User: The target is a cupredoxin domain-containing protein: MNRRQLWTGLVVACCWLCGCSAPLAARAVSLEVVGTDELRFEPAELTAPAGVTINLTFRNQGNLQHSFALLPEAADINLFTINQENFPGEIDTGQIDGGASFRLAIDSLDPGSYTYICLTPGHAAAGMVGTLLVEGQSR

The starting binder is a nanobody, numbered sequentially along its chain: QVQLVESGGGLVQAEGSLRLSCLVSGDIFDEYIMGWYRQAPGKQREFVARILPGGGTNYADSVRGRFTISKDNSKKTLYLQMGSLQPEDTAVYYCRLRGEDSYWGQGTQVTVSS

Co-folded model of the target and the binder:
């Protein structure tokens, strides 16, 4: 006589389908370009994937001042008259003394061909020019 | 830690002038390129001006001759003196430091009325 024990209510909440979201790793590549007393970039051709940050190091190996300046895609420039004041791009290290380096983060670029030049007077006209090829998605 | 805070924006009549300031908190490295960018309503953010560590300046064609970029290293402050303002200069203006890393400010509104 007299006791209802209602032990009811085993609610099994199965939450085994919680999606695990890992934070996306920042995508970046590191590139190095060397300026020389022969008025050349080494390498004169670079490749990078689209959609990543480019961590560029410009290293001046020689005794002359050099700069690294990245033109906008398909820029129409005159290598004999271009200088630091009329350069149409935003990416320019300025003059770097011999033996010094400058590190520069470049925002991800669209696929295309981008010219880099030295803005020291006469150097681009003498052939201090290189190409950065930005290709579709990296693998 | 580096933080950038813009100020000096506001409402100004056409042909007027404003001076924007960008205070950099934290250590400033001489190897940073400092710049101003702007974004008008419905447009992409665009380059306005930059100053190199050594003091060399460059400007977008749309502002050349009207705007002047400068800095004061002792005050950790970047400036943009804007003259002959036109309604087309209406935008949010952002300062940026670019070097080993890239930093952006939160922006300051500039509105030029006709």
């Amino acid at each position: 006589m007299n006791r209802r024990q209602l032990w009811t209510g085993l609610v099994v909440a199965c939450c085994w389908l919680c999606g695990c979201s890992a934070p996306l790793a920042a995508r970046a590549v590191s590139l190095e370009v060397v300026g020389t007393d022969e008025l050349r970039f080494e390498p004169a051709e670079l490749t990078a994937p689209a959609g990543v940050t480019i961590n560029l190091t410009f290293r001046n190996q020689g005794n002359l001042q050099h700069s690294f300046a990245l033109l906008p895609e398909a820029a129409d420039i005159n290598l004999f008259t271009i200088n630091q004041e009329n350069f149409p791009g935003e990416i320019d290290t300025g003059q770097i003394d011999g033996g010094a380096s400058f590190r520069l983060a470049i925002d991800s670029l669209d696929p295309g061909s981008y010219t880099y030049i030295c803005l020291t007077p006469g150097h681009a006209a003498a052939g201090m020019v290189g190409t950065l090829l930005v290709e579709g998605q990296s693998r | 830690q580096v933080q950038l805070v813009e100020s000096g924006g506001g409402l100004v009549q056409a042909e007027g002038s404003l001076r924007l300031s960008c205070l950099v908190s934290g250590d400033i490295f001489d190897e940073y390129i400092m710049g101003w960018y702007r974004q008008a309503p419905g447009k992409q953010r665009e380059f306005v001006a930059r100053i190199l560590p050594g003091g060399g300046t460059n400007y977008a064609d749309s502002v050349r001759g009207r705007f002047t970029i400068s800095k004061d290293n002792s005050k950790k402050t970047l400036y943009l003196q804007m003259g002959s303002l036109q309604p087309e200069d209406t935008a949010v203006y952002y300062c940026r430091l670019r070097g080993e890393d890239s930093y952006w400010g939160q922006g300051t509104q500039v509105t030029v009325s006709s």

How does it sit?

Model: The structures and effects described here are computed predictions, plausible but unverified by measurement. The binder's CDR3 lies along a target strand, with G99 and E100 forming backbone hydrogen bonds to target A105 and R103. Binder R50, R96 and R98 meet the target's acidic E90, D92 and D107, while binder I33 rests on target F102.

User: Binder G99 bonds to target A105 through its backbone. Does G99I enhance binding?

Model: No, it greatly reduces predicted binding, so the starting design remains the incumbent. No reliable pose emerges. A branched side chain may not fit where the backbones meet.

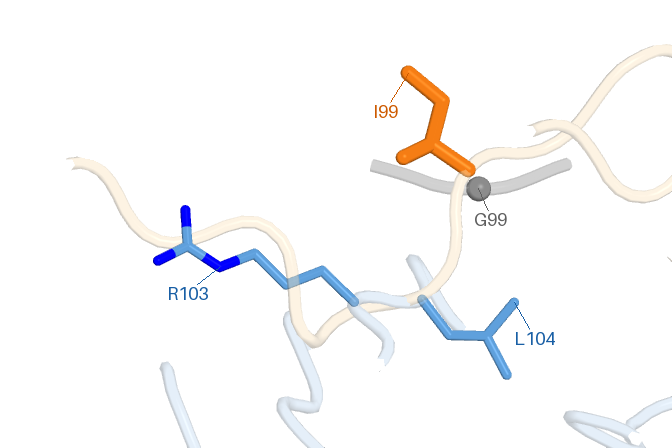
G99I laid onto the earlier pose near target R103 and L104, with the old side chain gray, the new one orange and target residues blue. Here and below, any dashes link polar atoms that lie close in one sampled model; a bond that most other predictions lack is treated as absent in the text.

User: E31, in the binder's CDR1, only grazes target F102. Is E31P a favourable change?

Model: Yes, it is predicted to be favourable, and this variant becomes the incumbent. P31 settles against target F102, and binder R98 gains contact with target A105. Proline's nonpolar ring probably suits an aromatic neighbour better than a carboxylate does.

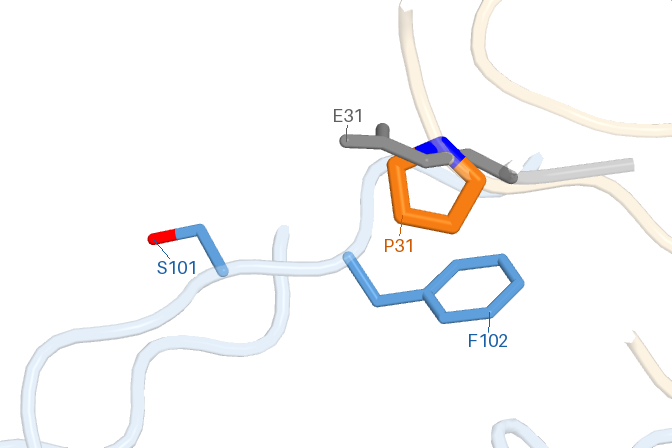
E31P beside target S101 and F102.

User: Binder R50 bonds to target E90 and D92, L52 touches target Q84 and D92, and R98 pairs with target E90 while lying against I91, L104 and A105. How would binding shift with R50Y, L52W and R98K together?

Model: It would likely weaken sharply, so the incumbent stays. The variant has no dependable pose. Losing both arginines from an acidic surface is a plausible cause, but no substitution can be singled out.

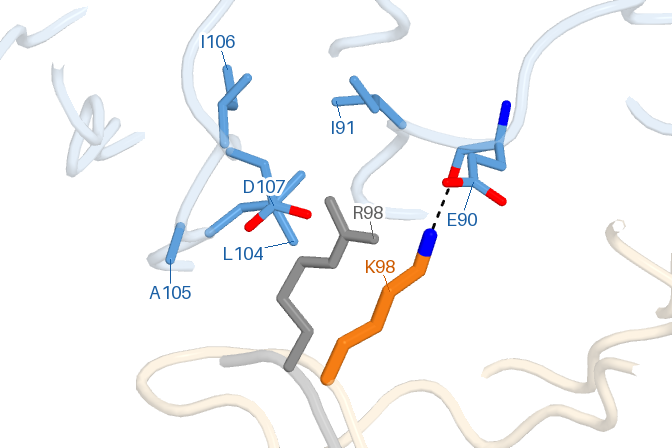
R98K among target E90, I91, L104, A105 and D107.

User: With binder L52 of CDR2 resting on target Q84 and D92, does L52F alone bind less or more avidly?

Model: Far more avidly, by prediction, and it is carried forward. F52 keeps those contacts and adds target T93 and G94, suggesting that a broad ring covers this loop better. Nearby, binder I33 reaches target T93, and binder R50 moves its salt bridge from target D92 to E90.

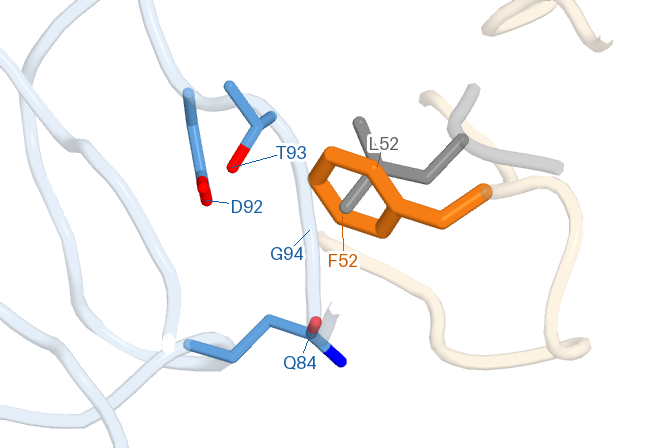
L52F with target Q84, D92, T93 and G94.

User: Binder P53, next along CDR2, brushes target F102. Would you expect P53V to help engagement?

Model: No, predicted engagement is about the same, so P53 stays. Valine touches target F102 just as lightly, which may explain why swapping these small nonpolar residues matters little.

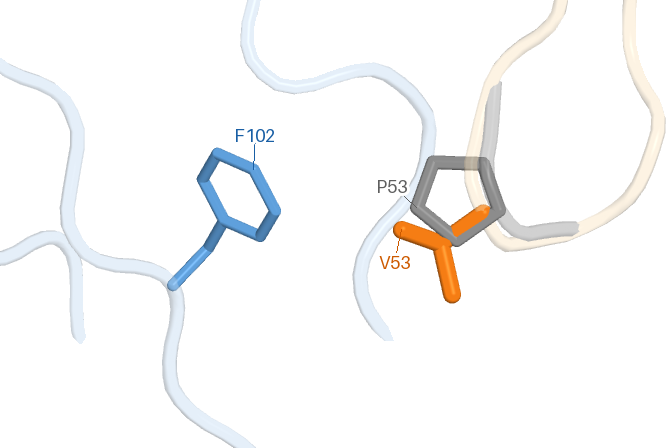
P53V near target F102.

User: Binder G56, also in CDR2, scarcely reaches target Q84. Does G56D enhance binding?

Model: No, it reduces predicted binding, and the incumbent stands. D56 only skims target Q84 and Q95, contacts that do not explain the loss.

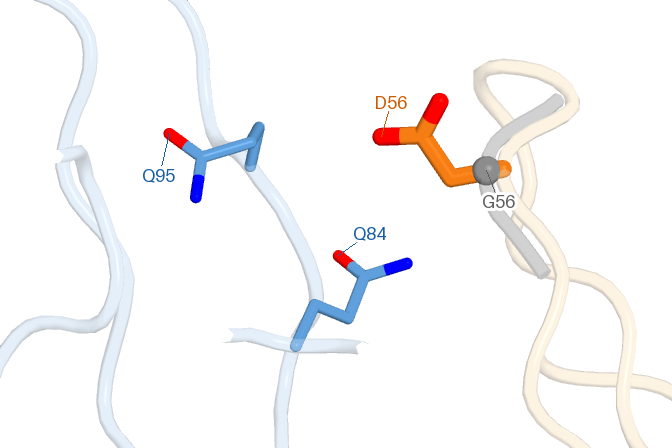
G56D near target Q84 and Q95.

User: Binder G54 has no steady contact, G56 grazes target Q84, and N58 bonds to the backbone of target Q84 and E85. Are G54N, G56D and N58K favourable together?

Model: Yes, the prediction is favourable, and all three enter the incumbent. K58 hydrogen-bonds to the backbone of target Q84 and F87, while N54 and D56 merely brush target Q95 and Q84, respectively. Lysine's long reach may suit the loop's carbonyls. Since G56D alone does harm, the benefit probably involves the other substitutions, though neither is isolated.

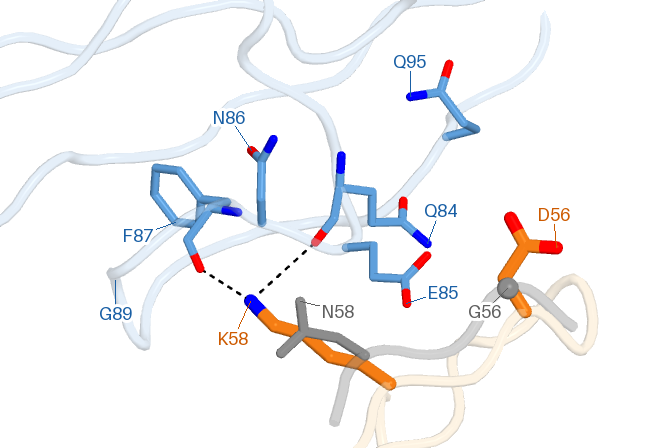
N58K and G56D beside target Q84, E85, F87 and Q95.

User: How would binding shift if K58W replaced the binder lysine that bonds to target Q84 and F87?

Model: It would likely weaken greatly, so K58 stays. Tryptophan leans on target Q84 and E85 without those backbone hydrogen bonds, and its bulk seems a poor substitute.

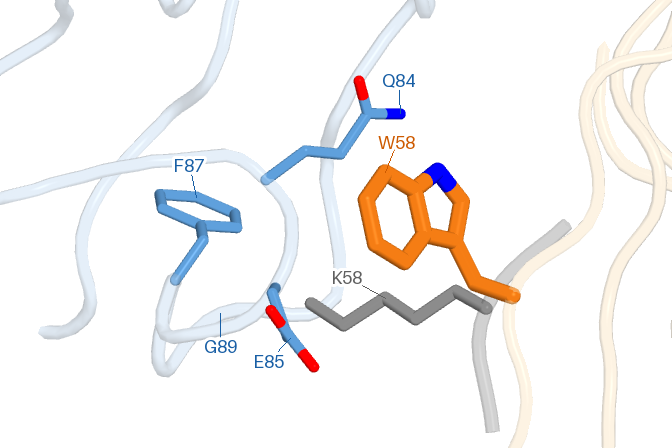
K58W with target Q84, E85, F87 and G89.

User: Binder F52 covers target Q84, D92, T93 and G94. Does F52V bind less or more avidly than the incumbent?

Model: Less avidly, as modelled, so F52 is kept. Valine retains only target T93 and G94, and binder K58 loses its bond to target Q84. The smaller side chain apparently cannot span the patch.

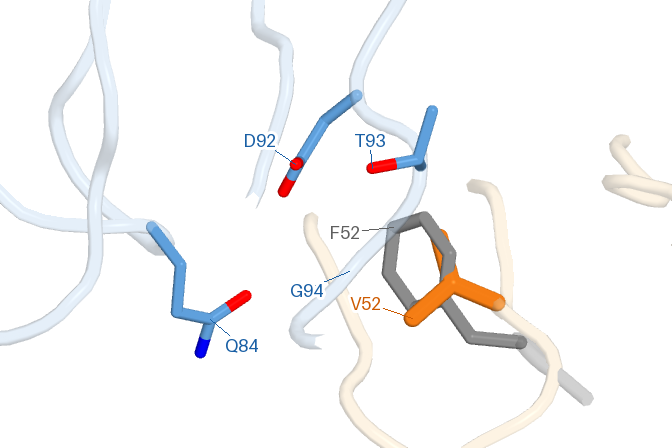
F52V with target Q84, D92, T93 and G94.

User: Would you expect G99L to help, where the binder's glycine pairs with the backbone of target A105?

Model: No, it is expected to hinder engagement severely, and is dropped. L99 keeps that bond, but binder E100 loses its backbone bond and packing with target R103, and binder R96 trades target D107 for E90. The added bulk probably disturbs the strand pairing.

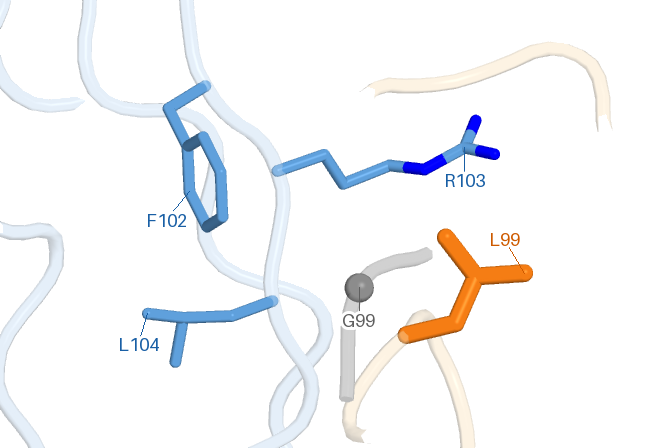
G99L beside target F102, R103 and L104.

User: Binder D56 makes only glancing contact with target Q84. Does D56F enhance binding?

Model: No, predicted binding is essentially unaltered, and D56 remains. F56 lies against target Q84 and E85, but binder F52 loses target Q84, so the gain and loss may cancel.

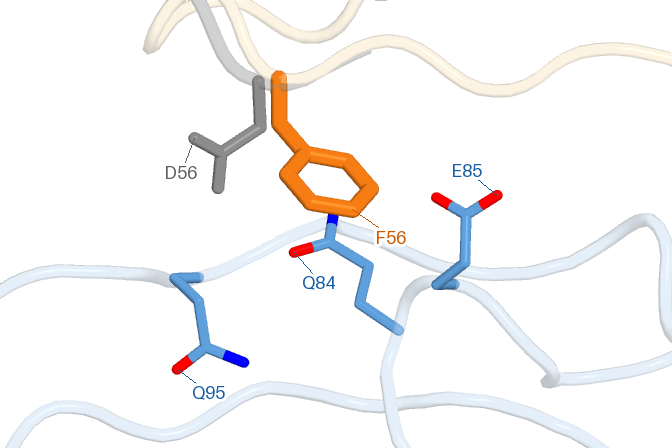
D56F near target Q84, E85 and Q95.

User: Is G99S favourable at the binder's backbone link to target A105?

Model: No, it is predicted to be unfavourable, so glycine stays. The link survives, but target R103 loses its salt bridge to binder D30 and contacts binder F29. Even a small side chain may shift the fit along this strand.

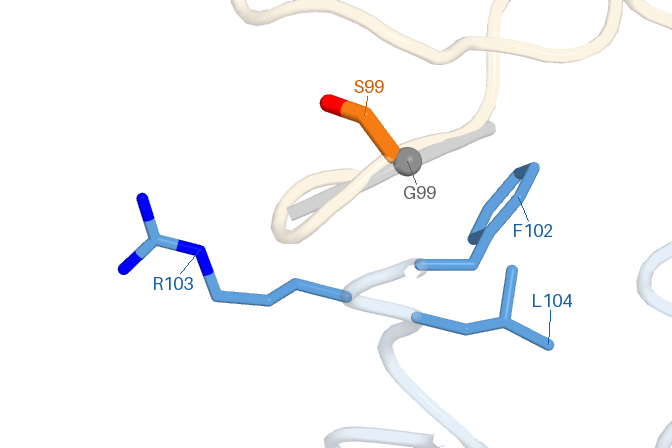
G99S beside target F102, R103 and L104.

User: Binder I33 touches target T93 and F102, F52 spans target Q84 and D92 through G94, and G99 bonds to target A105. How would binding shift with I33L, F52Y and G99M?

Model: It would likely weaken greatly, and none is kept. Y52 adds a hydrogen bond to target D92 and M99 holds target A105, but L33 makes only faint contacts. Binder P31 loses target F102, and binder D30 and E100 lose bonds to target R103. Earlier results make G99M a suspect, though the others may contribute.

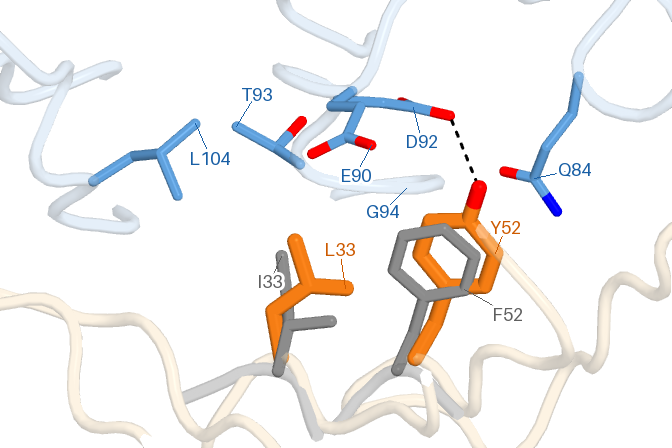
F52Y and I33L near target Q84, D92, T93 and L104, with the old binder laid onto the new pose.

User: Binder D56 skims target Q84, R98 holds target E90 by both charge and a backbone bond, and G99 pairs with target A105. Does a variant with D56N, R98K and G99S bind less or more avidly?

Model: Far less avidly, by prediction, so the incumbent holds. N56 hydrogen-bonds to target Q84 and S99 keeps its backbone link, but K98 leaves target E90 for the backbone of A105. Binder D30 also loses target R103. The drop exceeds that of G99S alone, perhaps because lysine cannot reproduce arginine's forked hydrogen bonding, although D56N could share the blame.

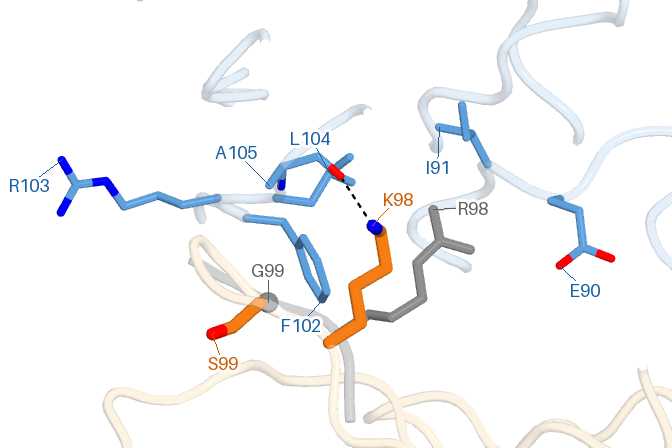
R98K and G99S among target E90, R103, L104 and A105.

User: Binder I33, in CDR1, sits against target T93 and F102. Would you expect I33T to help?

Model: No, computed engagement seems unaffected, and I33 is retained. Threonine keeps target F102 but not T93. Binder F29 gains target R103, while binder D30 loses its salt bridge there and R98 its backbone bond to target E90. Keeping contact with the aromatic ring may be enough.

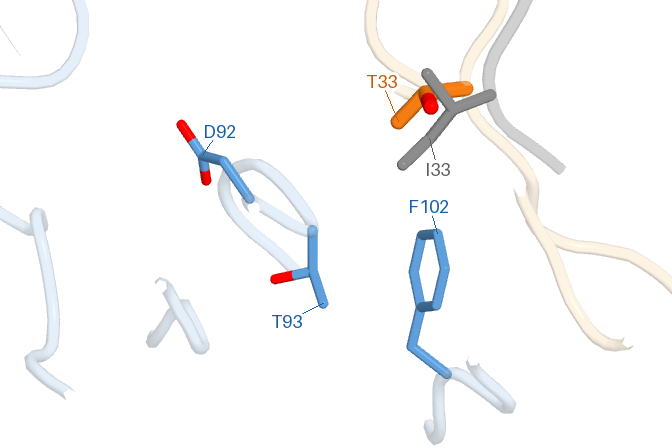
I33T near target D92, T93 and F102.

User: Binder K58 bonds to the backbone of target Q84 and F87. Does K58F enhance binding?

Model: No, it reduces predicted binding, so lysine stays. F58 rests on target Q84 and E85, and binder F52 loses target Q84. As with tryptophan, ring packing apparently fails to replace the hydrogen bonds.

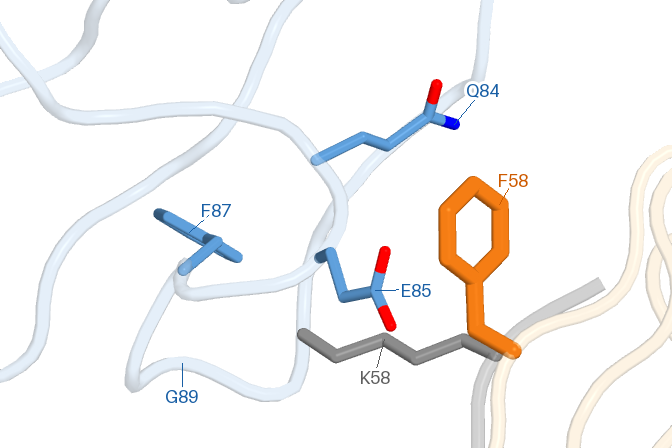
K58F with target Q84, E85, F87 and G89.

User: Which design is best overall?

Model: The incumbent carrying E31P, L52F, G54N, G56D and N58K, which is predicted to bind far better than the start: QVQLVESGGGLVQAEGSLRLSCLVSGDIFDPYIMGWYRQAPGKQREFVARIFPNGDTKYADSVRGRFTISKDNSKKTLYLQMGSLQPEDTAVYYCRLRGEDSYWGQGTQVTVSS

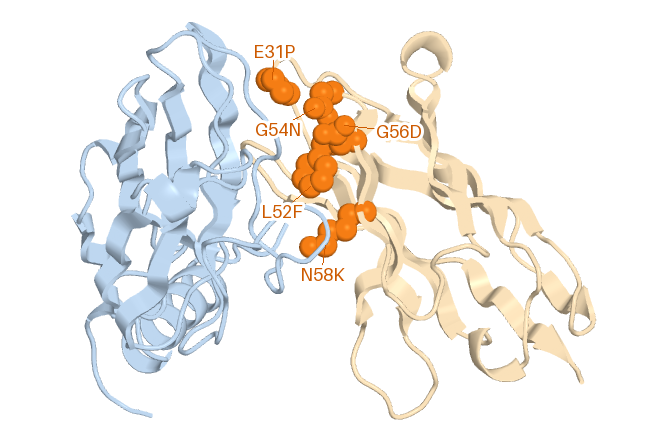
The final complex, with the target pale blue, the binder pale orange and side chains that differ from the start as orange spheres.

User: What does this target want from a binder?

Model: The predictions favour backbone pairing between binder G99 and E100 and target A105 and R103, with glycine at 99. They favour phenylalanine at binder 52 across target Q84 and D92 through G94, and proline at binder 31 against target F102. At binder 58, lysine bonding to the target loop's backbone is preferred to an aromatic ring.

Complementary charges surround these contacts in the modelled complex, though their separate contributions are untested. Binder R50 and R98 meet target E90, which also hydrogen-bonds to binder Y37. Binder R64 meets target E85, binder R96 meets target D107, and binder D30 and E100 meet target R103.

The binder tolerates T33, V53 or F56 without predicted gain. The predictions argue against adding a side chain at 99, shrinking F52 or making 58 aromatic, and, less certainly, against replacing R50 or R98.